Scientist: This site on a Rap1a immunity protein domain-containing protein, from Alphaproteobacteria, mixes lysine and arginine with greasy side chains. How does an antibody Fv cover such a surface without stranding the charges it buries?

The target sequence is: MTATRSAFAALIGLAGLAAAPSPAGAGDVFLLGDKLYKTCVQDPDFCQGYVSGVADVMFGTEAPILGSRACPKAGTTIGDAAAAAVEWMGKNPKRLKFTAYSVVAVALGESFPCE

The starting Fv is: VH: DVQLQESGPSLVKPSQTLSLTCSVTGDSITKGEWSWIRKFPGNRLEYMGYVFYKIIIFYNPSLKSRISITRDTSKNQYYLDLNSVTTEDTATYYCANTDEDYWGQGTLVTVSA VL: DIVLTQSPATLSVTPGNSVSLSCRASQSVEKLLHWYQQKSHESPRLLIKYATELQSGIPSRFSGSGSGTDFTLSINSVETEDFGMYFCQQDYGASLTFGGGTKLEIK

Modelled complex:
């Protein structure tokens, strides 16, 4: 169970908010955005693996994740996706209190926008 | 040329529900953060709540169960419902996307018997 | 809630002079603090994001500094269009909060 520092007072912890926790079902996730971002700095191979998992869903199926949709150009690599996600997270630190997969989904959608 | 426009009543009686609509043109409300913010007499601002993609709906704890923010993506509109209003809810209400710094013009809502 | 205390409440200045506006947070918000300007009868306008990032279209006489609990908005050589309200806002906590504002007015 992650004891999260998330500014969402119970992103997973449930305190102080009228709204439900971030993810449906109120369950824990393995990673929040802030932990992923720090891990991306320290362990690029883990970062690439995590990001590629989200990218496989979004790029491969062209399905949105939580309302974020990505349209990568032909030739986009897993490395391109990981680099884009890390850059986005660095420029959007207020979003790192959300779950890691949702942060990556937004990062990929904004970095590879659909026209 | 993104535009946000608040609409709804300018006068609401105590104990009623205040309902406002934000109509958005030039951008899709399915992406990004869409907020309600109010300014009280005396120039105090309060961040009432927001929706961010389909990831989260956030409500200010001071509003607890009185507030609801919903969306109709087919109309590209999002809504504020504030239940059980009192005269302390008199304020200018703004809809906004604060990431892009898009704001509506604001609508004054007076709660008075 | 994270309380943001702005000081002074009112700042009178002659155009051409420089000023600094203070925002103090009740706990660290790291760099997740933003500055807004609101003139009479207008919607707020974002000036500075993440404590120091000047927004596109905002004059370079505006700058921001600080991290943690102490933040400053500086206006070098105030111009007449700069008069109005200034608010800080934090994005660190579960609840997003604004400071009480500083009114910048002509001396």
């Amino acid at each position: 169970m992650t004891a999260t520092r998330s500014a969402f007072a119970a992103l997973i912890g449930l305190a102080g908010l009228a709204a439900a926790p971030s993810p449906a079902g109120a369950g824990d996730v393995f990673l929040l955005g802030d932990k992923l971002y720090k891990t991306c700095v320290q362990d690029p191979d883990f970062c690439q693996g995590y990001v590629s998992g989200v990218a496989d869903v979004m790029f491969g199926t062209e399905a949105p994740i939580l309302g974020s949709r990505a349209c990568p150009k032909a030739g986009t690599t897993i490395g391109d996706a990981a680099a884009a996600a890390v850059e986005w997270m660095g420029k959007n630190p207020k979003r790192l209190k959300f779950t890691a997969y949702s942060v990556v989904a937004v990062a990929l959608g904004e970095s590879f926008p659909c026209e | 040329d993104v535009q946000l426009q608040e609409s709804g009543p300018s006068l609401v009686k105590p104990s009623q529900t205040l309902s406002l609509t934000c109509s958005v043109t030039g951008d899709s409300i399915t992406k990004g953060e869409w907020s309600w913010i109010r300014k009280f007499p005396g120039n105090r601002l309060e961040y009432m709540g927001y929706v961010f993609y389909k990831i989260i709906i956030f409500y200010n704890p001071s509003l607890k169960s009185r507030i609801s923010i919903t969306r109709d993506t087919s109309k590209n509109q999002y809504y504020l419902d504030l239940n059980s209003v009192t005269t302390e809810d008199t304020a200018t209400y703004y809809c906004a996307n604060t990431d892009e710094d898009y704001w509506g013009q604001g609508t004054l809502v007076t709660v008075s018997a | 809630d994270i309380v943001l205390t702005q000081s002074p409440a009112t700042l009178s200045v002659t155009p051409g002079n420089s000023v600094s506006l203070s925002c103090r947070a009740s706990q660290s918000v790291e760099k997740l603090l933003h500055w807004y300007q609101q003139k009479s009868h207008e919607s707020p306008r974002l000036l500075i994001k993440y404590a120091t990032e000047l927004q596109s279209g905002i004059p370079s006489r505006f700058s921001g500094s600080g991290s943690g609990t102490d933040f400053t908005l500086s206006i070098n050589s105030v111009e007449t269009e700069d008069f109005g309200m200034y608010f800080c806002q934090q994005d660190y906590g579960a609840s997003l909060t604004f400071g009480g504002g500083t009114k910048l007015e002509i001396k």

Colleague: It has to supply polar partners and nonpolar cover together. Everything said here about binding, structures and outcomes alike, comes from computational prediction, not measurement. Numbering is sequential along each chain; binder residues carry VH or VL, and the others belong to the target.

Scientist: Taking the start as the working design, what about VL Asp91 to Glu with VL Tyr92 to Phe, in CDR-L3?

Colleague: That variant comes out far behind in the prediction. VL Asp91 salt-bridges to Lys94 and makes a backbone hydrogen bond with Lys97, which VL Tyr92 grazes. Glutamate keeps the charge but may overreach, though the variant has no reliable placement to confirm that.

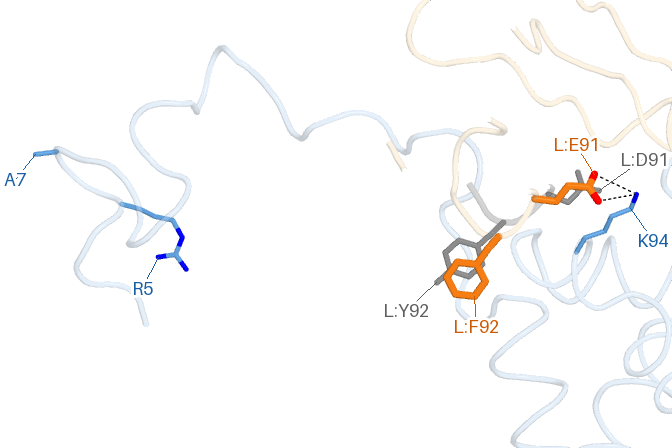
VL Asp91 to Glu and VL Tyr92 to Phe near target Lys94, with old side chains gray, new ones orange and target residues blue. Throughout, dashed lines are the polar contacts of just the one model drawn; only those that persist from model to model count as bonds in the text.

Scientist: And VH Lys54 to Leu, in CDR-H2, with VL Asp91 to Phe?

Colleague: It is predicted to bind far more weakly. VH Lys54 lies against Leu66 and Gly67, hydrogen-bonding backbone to backbone with Leu66. The new complex is unresolved, but phenylalanine cannot replace the charge that VL Asp91 offers Lys94.

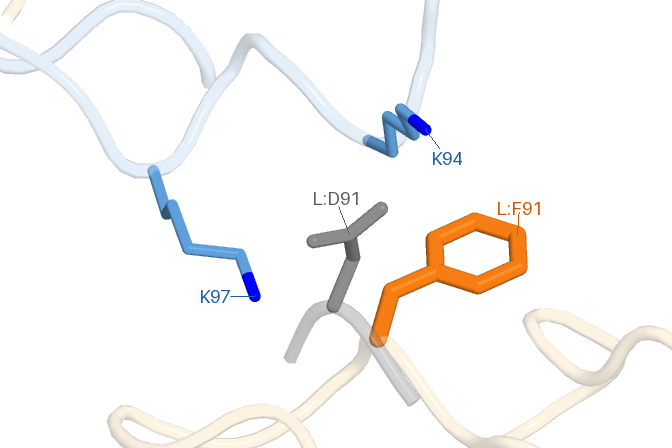
VL Asp91 to Phe beside target Lys94 and Lys97.

Scientist: What happens with VH Phe52 to Tyr and VH Ile56 to Pro, both in CDR-H2?

Colleague: The prediction puts them far behind. VH Phe52 rests against Arg95, Phe98 and Val106, and VH Ile56 against Phe98. Proline could distort the loop, but with no dependable structure I cannot separate the swaps.

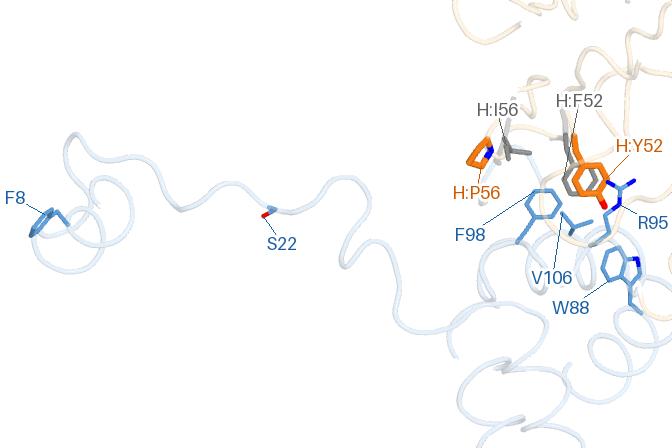
VH Phe52 to Tyr and VH Ile56 to Pro near target Arg95, Phe98 and Val106.

Scientist: How about VL Glu30 to Gln and VL Leu32 to Ile in CDR-L1, plus VL Ala94 to Gly in CDR-L3?

Colleague: Much weaker binding is predicted, without a clear docking. VL Leu32 covers Pro93 and Lys94, VL Ala94 just brushes Phe8, and VL Glu30 has no lasting contact. Isoleucine's earlier branching might spoil the fit, or glycine might loosen its loop.

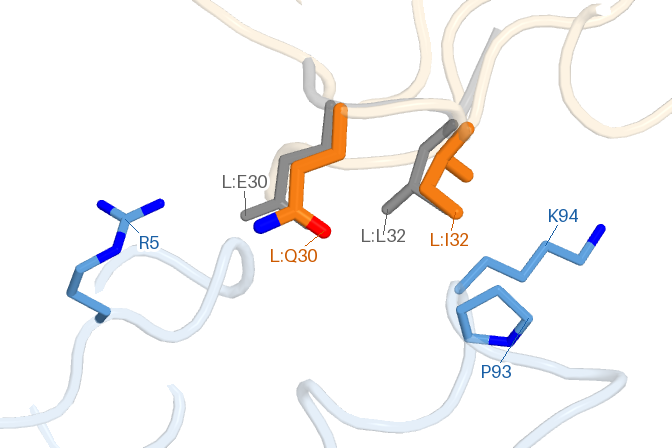
VL Leu32 to Ile and VL Glu30 to Gln, overlaid on the earlier pose, with target Pro93 and Lys94.

Scientist: What of VH Tyr59 to Phe, VH Asp99 to Ser and VL Gly93 to Asn?

Colleague: This one comes out behind in the prediction. In CDR-H3, VH Asp99 salt-bridges to Lys94 and Arg95, whereas serine only hydrogen-bonds to them. The binder moves, and VL Asn93 merely skims Lys97, losing glycine's backbone hydrogen bond. VH position 59 stays uninvolved, so the diminished polar contacts seem the likelier cost.

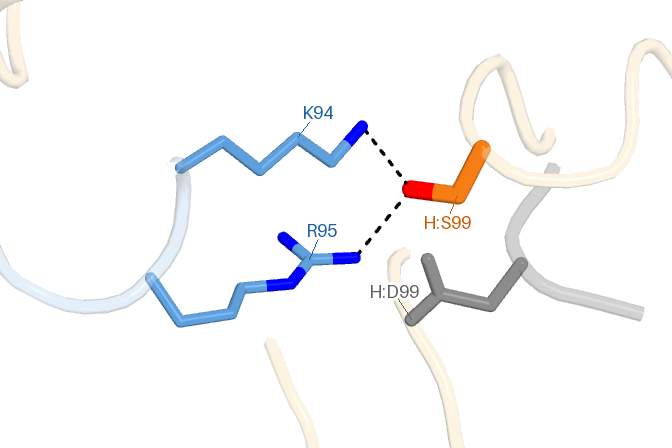
VH Asp99 to Ser facing target Lys94 and Arg95.

Scientist: Suppose CDR-H2 takes VH Phe52 to His, VH Tyr53 to Phe and VH Ile57 to Val?

Colleague: It falls far behind in the prediction and cannot be placed reliably. VH Tyr53 touches Ser68 and Val106 and hydrogen-bonds to Glu110, presumably through the hydroxyl phenylalanine lacks. Histidine also gives Phe98 a smaller, more polar neighbor. VH Ile57 has no regular contact to lose.

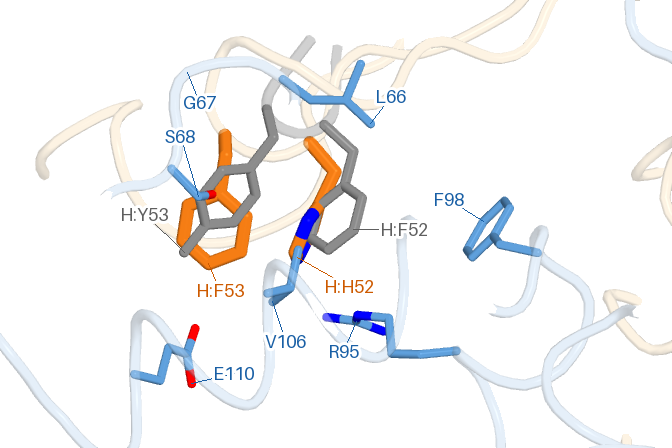
VH Tyr53 to Phe and VH Phe52 to His near target Phe98, Val106 and Glu110.

Scientist: And Tyr50 to Phe in both VH and VL?

Colleague: Predicted binding is far weaker. VH Tyr50 lightly touches Lys97 and Phe98, while VL Tyr50, in CDR-L2, lies over Pro93 and Lys94. Only hydroxyls are removed, yet no clear complex emerges; the contacts do not explain why.

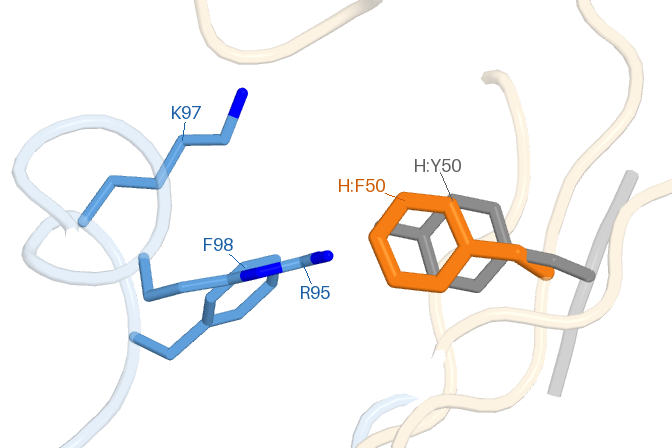
VH Tyr50 to Phe near target Arg95, Lys97 and Phe98.

Scientist: What about VH Phe52 to Glu with VH Tyr53 to Ala?

Colleague: That pair also lands far behind in the prediction, with its placement uncertain. Glutamate might seem to suit Arg95, but both rings that meet Val106 disappear, and a charge beside Phe98 is probably a poor substitute.

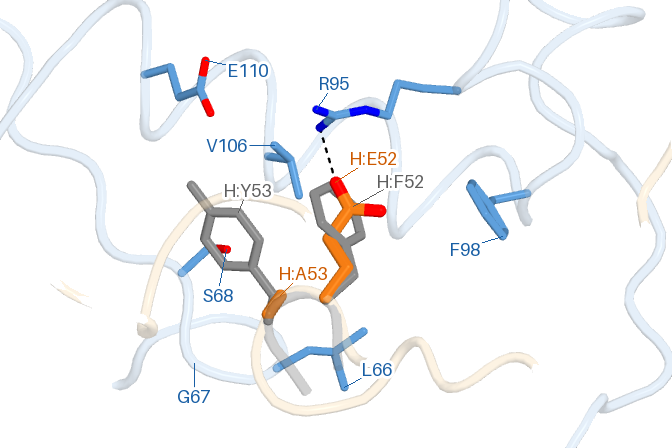
VH Phe52 to Glu and VH Tyr53 to Ala near target Arg95, Phe98, Val106 and Glu110.

Scientist: How do VH Glu33 to Leu in CDR-H1, VH Lys54 to Asp and VL Ala94 to Ile fare?

Colleague: They come out ahead in the prediction and enter the working design. VL Ile94 reaches Lys97 and Phe98, where alanine only brushed Phe8. VH Leu33 gives up the salt bridge to Arg95, and VH Asp54 loses hold of Leu66 and Gly67. As the binder resettles, VH Ile56 gains Ser102 and VH Tyr53 leans on Glu110, while VH Ile55 leaves Leu66 and the VL contacts with Pro93 lapse. The added nonpolar cover may outweigh those losses, but no swap is isolated.

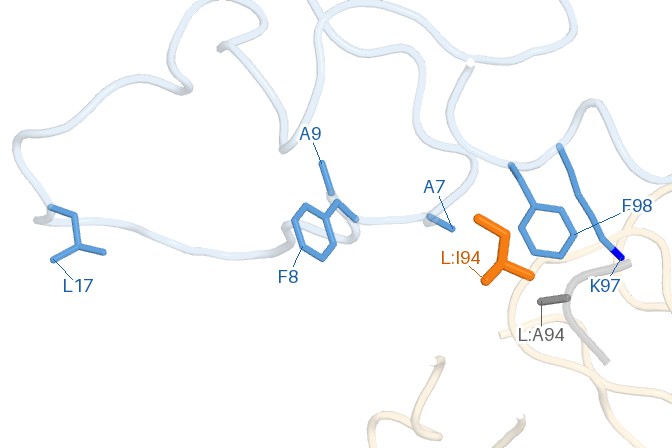
VL Ala94 to Ile with target Phe8, Lys97 and Phe98.

Scientist: From there, what about VH Asp54 to Arg and VH Ile56 to Phe?

Colleague: The variant is predicted to bind more weakly. In an altered orientation, VH Arg54 reaches Leu66 and Gly67, while VH Phe56 keeps Phe98 but loses Ser102. The ring may be too bulky, or the positive charge unwelcome near a basic site.

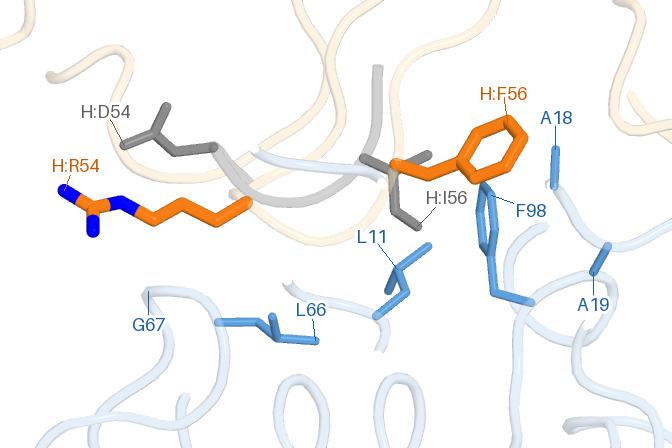
VH Ile56 to Phe and VH Asp54 to Arg, with the old binder overlaid on the new pose, near target Leu66, Gly67 and Phe98.

Scientist: And VH Phe52 to Ser, VH Tyr53 to Thr and VL Tyr50 to Thr?

Colleague: The prediction leaves that far behind, with no settled complex. The VH rings cover Arg95, Phe98, Val106 and Glu110, and VL Tyr50 now hydrogen-bonds to Lys94. Small polar side chains probably cannot span those distances.

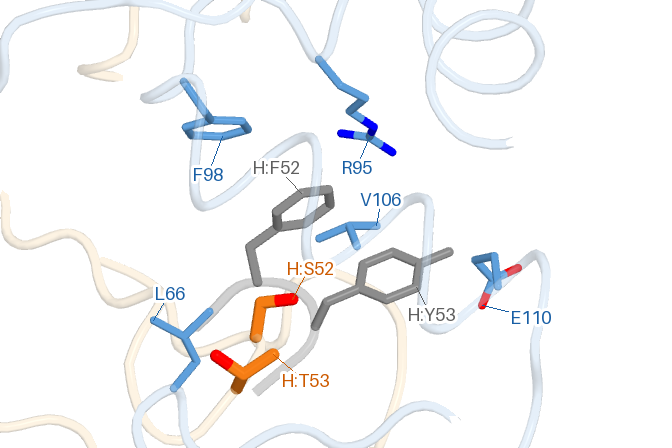
VH Phe52 to Ser and VH Tyr53 to Thr, overlaid on the earlier pose, with target Arg95, Phe98, Val106 and Glu110.

Scientist: What does VH Ile55 to Tyr do alongside VH Asp99 to Gly?

Colleague: It is predicted to bind much more weakly. VH Ile55 nestles among Ser68, Ser102, Ala105 and Val106, where tyrosine may not fit. Glycine also removes the acid facing Lys94 and Arg95. Lacking a trustworthy structure, I suspect either.

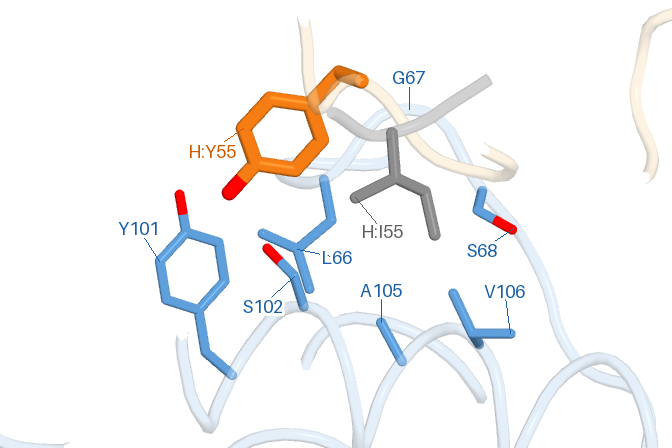
VH Ile55 to Tyr, overlaid on the earlier pose, among target Ser68, Ser102, Ala105 and Val106.

Scientist: How about VL Ile94 to Leu with VL Leu96 to Gln, in CDR-L3?

Colleague: They come out behind in the prediction. VL Leu94 still meets Lys97 and Phe98, and VL Gln96 adds a faint touch on Arg95 to the existing one on Lys97. The binder shifts, and VL Asp91 even gains a salt bridge to Arg95, so the contacts leave this decline unexplained.

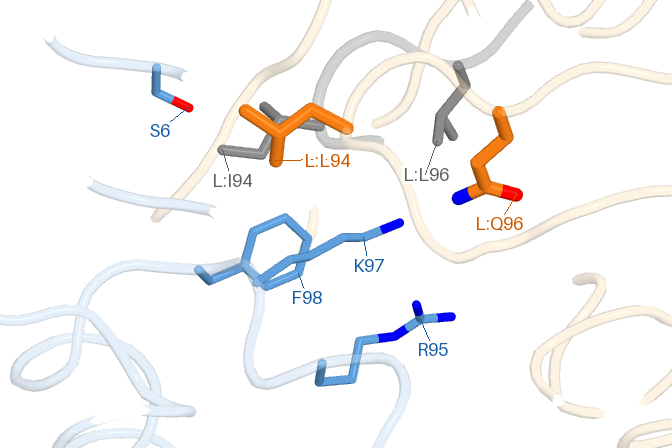
VL Ile94 to Leu and VL Leu96 to Gln near target Arg95, Lys97 and Phe98.

Scientist: And VH Tyr50 to Leu, VH Tyr53 to His and VL Asp91 to Glu?

Colleague: Far weaker binding is predicted, and the docking is unclear. The swaps disturb VH Tyr50 against Phe98, VH Tyr53 against Val106 and Glu110, and VL Asp91 at Lys94 and Lys97. Glutamate has again accompanied a large loss, hinting that the acid's length matters.

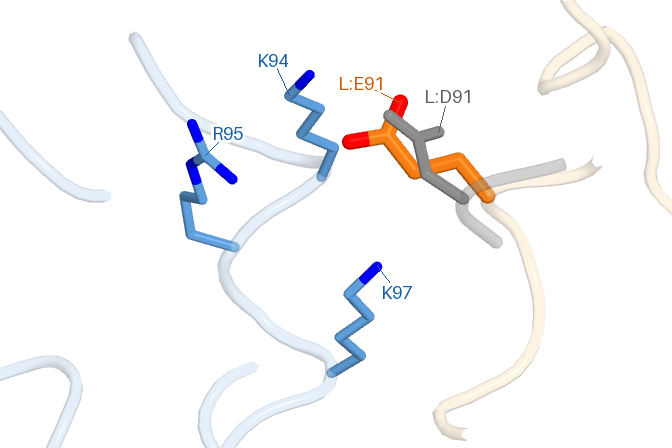
VL Asp91 to Glu, overlaid on the earlier pose, with target Lys94, Arg95 and Lys97.

Scientist: What about VH Leu33 to Lys, VH Ile56 to Tyr and VL Tyr92 to Phe?

Colleague: In the prediction it trails far behind and finds no convincing placement. VH Leu33 grazes Arg95, which could repel lysine, and tyrosine may crowd Phe98 and Ser102, where VH Ile56 sits. VL Tyr92 has only slight contact with Lys97.

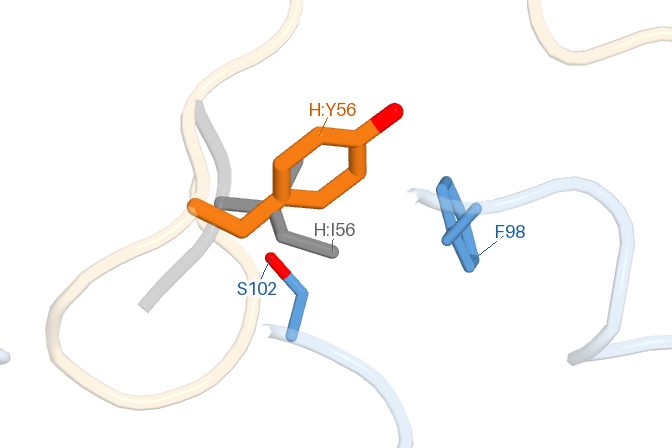
VH Ile56 to Tyr beside target Phe98 and Ser102.

Scientist: And VH Ile56 to Val with VH Thr98 to Asn, in CDR-H3?

Colleague: That is predicted to bind more tightly and becomes the working design. VH Thr98 has no stable contact, but asparagine hydrogen-bonds to Lys94 and Arg95, including a backbone bond with Lys94. VH Val56 keeps Phe98 and releases Ser102. The binder adjusts, bringing VH Leu33 against Arg95, VH Asp54 against Gly67 and VL Leu32 against Pro93. Meanwhile VH Asp99 loses its bridge to Lys94, VL Gly93 its bond to Lys97, and VH Tyr53 its packing against Glu110. The new hydrogen bonds plausibly help, though valine may contribute.

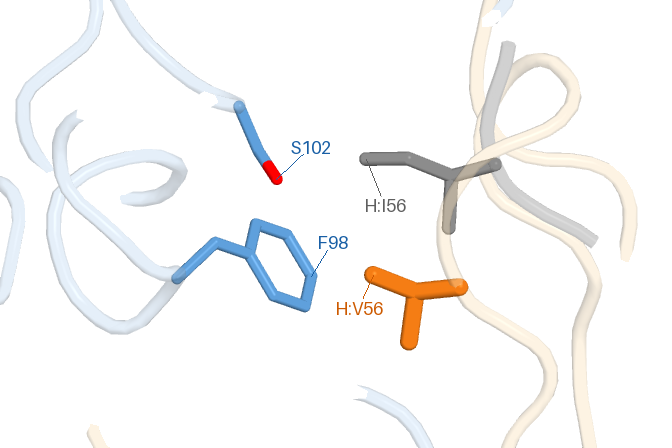
VH Ile56 to Val beside target Phe98 and Ser102.

Scientist: What happens with VH Ile29 to Val, in CDR-H1, and VH Phe52 to Tyr?

Colleague: This variant comes out ahead in the prediction, and both swaps are kept. VH position 29 stays off the target. VH Tyr52 retains Arg95 and Phe98 but leaves Val106, and the repositioned binder brings VH Tyr53 to Gly67. That hardly explains the gain, but it suggests proline was the trouble when this tyrosine appeared earlier, in a different background.

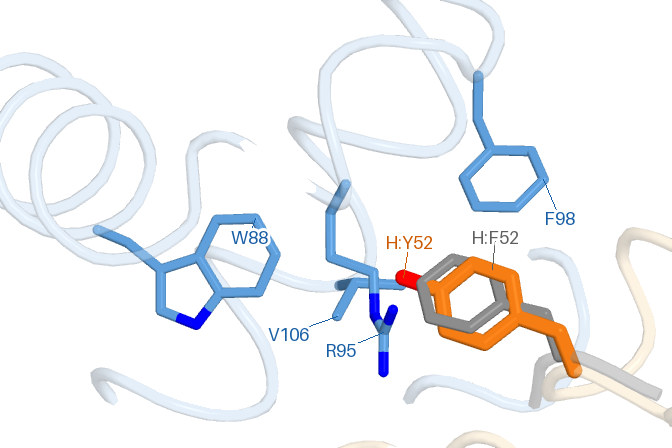
VH Phe52 to Tyr with target Trp88, Arg95, Phe98 and Val106.

Scientist: Which design is best overall?

Colleague: That last one, predicted to bind far more tightly than the start, with a confidently modelled interface. It carries VH Val29, Leu33, Tyr52, Asp54, Val56 and Asn98, plus VL Ile94.

Its sequence is: VH: DVQLQESGPSLVKPSQTLSLTCSVTGDSVTKGLWSWIRKFPGNRLEYMGYVYYDIVIFYNPSLKSRISITRDTSKNQYYLDLNSVTTEDTATYYCANNDEDYWGQGTLVTVSA VL: DIVLTQSPATLSVTPGNSVSLSCRASQSVEKLLHWYQQKSHESPRLLIKYATELQSGIPSRFSGSGSGTDFTLSINSVETEDFGMYFCQQDYGISLTFGGGTKLEIK

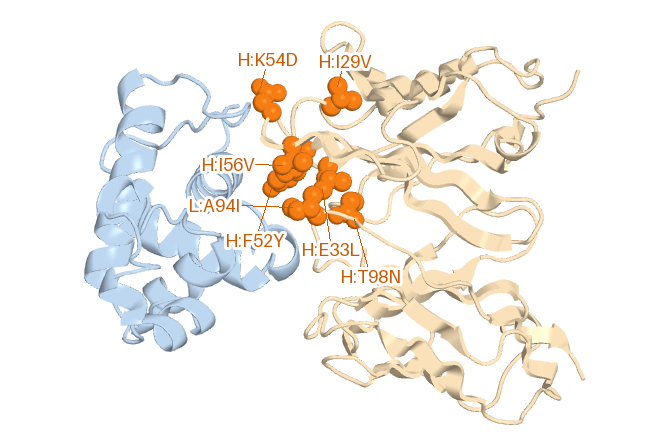
The final complex, target pale blue and binder pale orange, with side chains that differ from the start as orange spheres.

Scientist: So what does this target want from a binder?

Colleague: The predictions favor short polar partners for its basic residues: VL Asp91 at Lys94 and Lys97, VH Asn98 at Lys94 and Arg95, and VH Asp99 at Arg95. Around Phe98 they favor rings at VH 50 and 52, with compact branched side chains at VH 56 and VL 94. VH Tyr53 reaches Val106 and Glu110, VH Asp54 and Ile55 hold the Leu66 loop, and VL Leu32 and Tyr50 cover Pro93 and Lys94.

They disfavor stripping the CDR-H2 rings, adding bulk at VH 55 or 56, replacing VL Asp91 or VH Asp99, and adding positive charge at VH 33 or 54. Since the swaps always come in groups, these remain inferences about individual positions.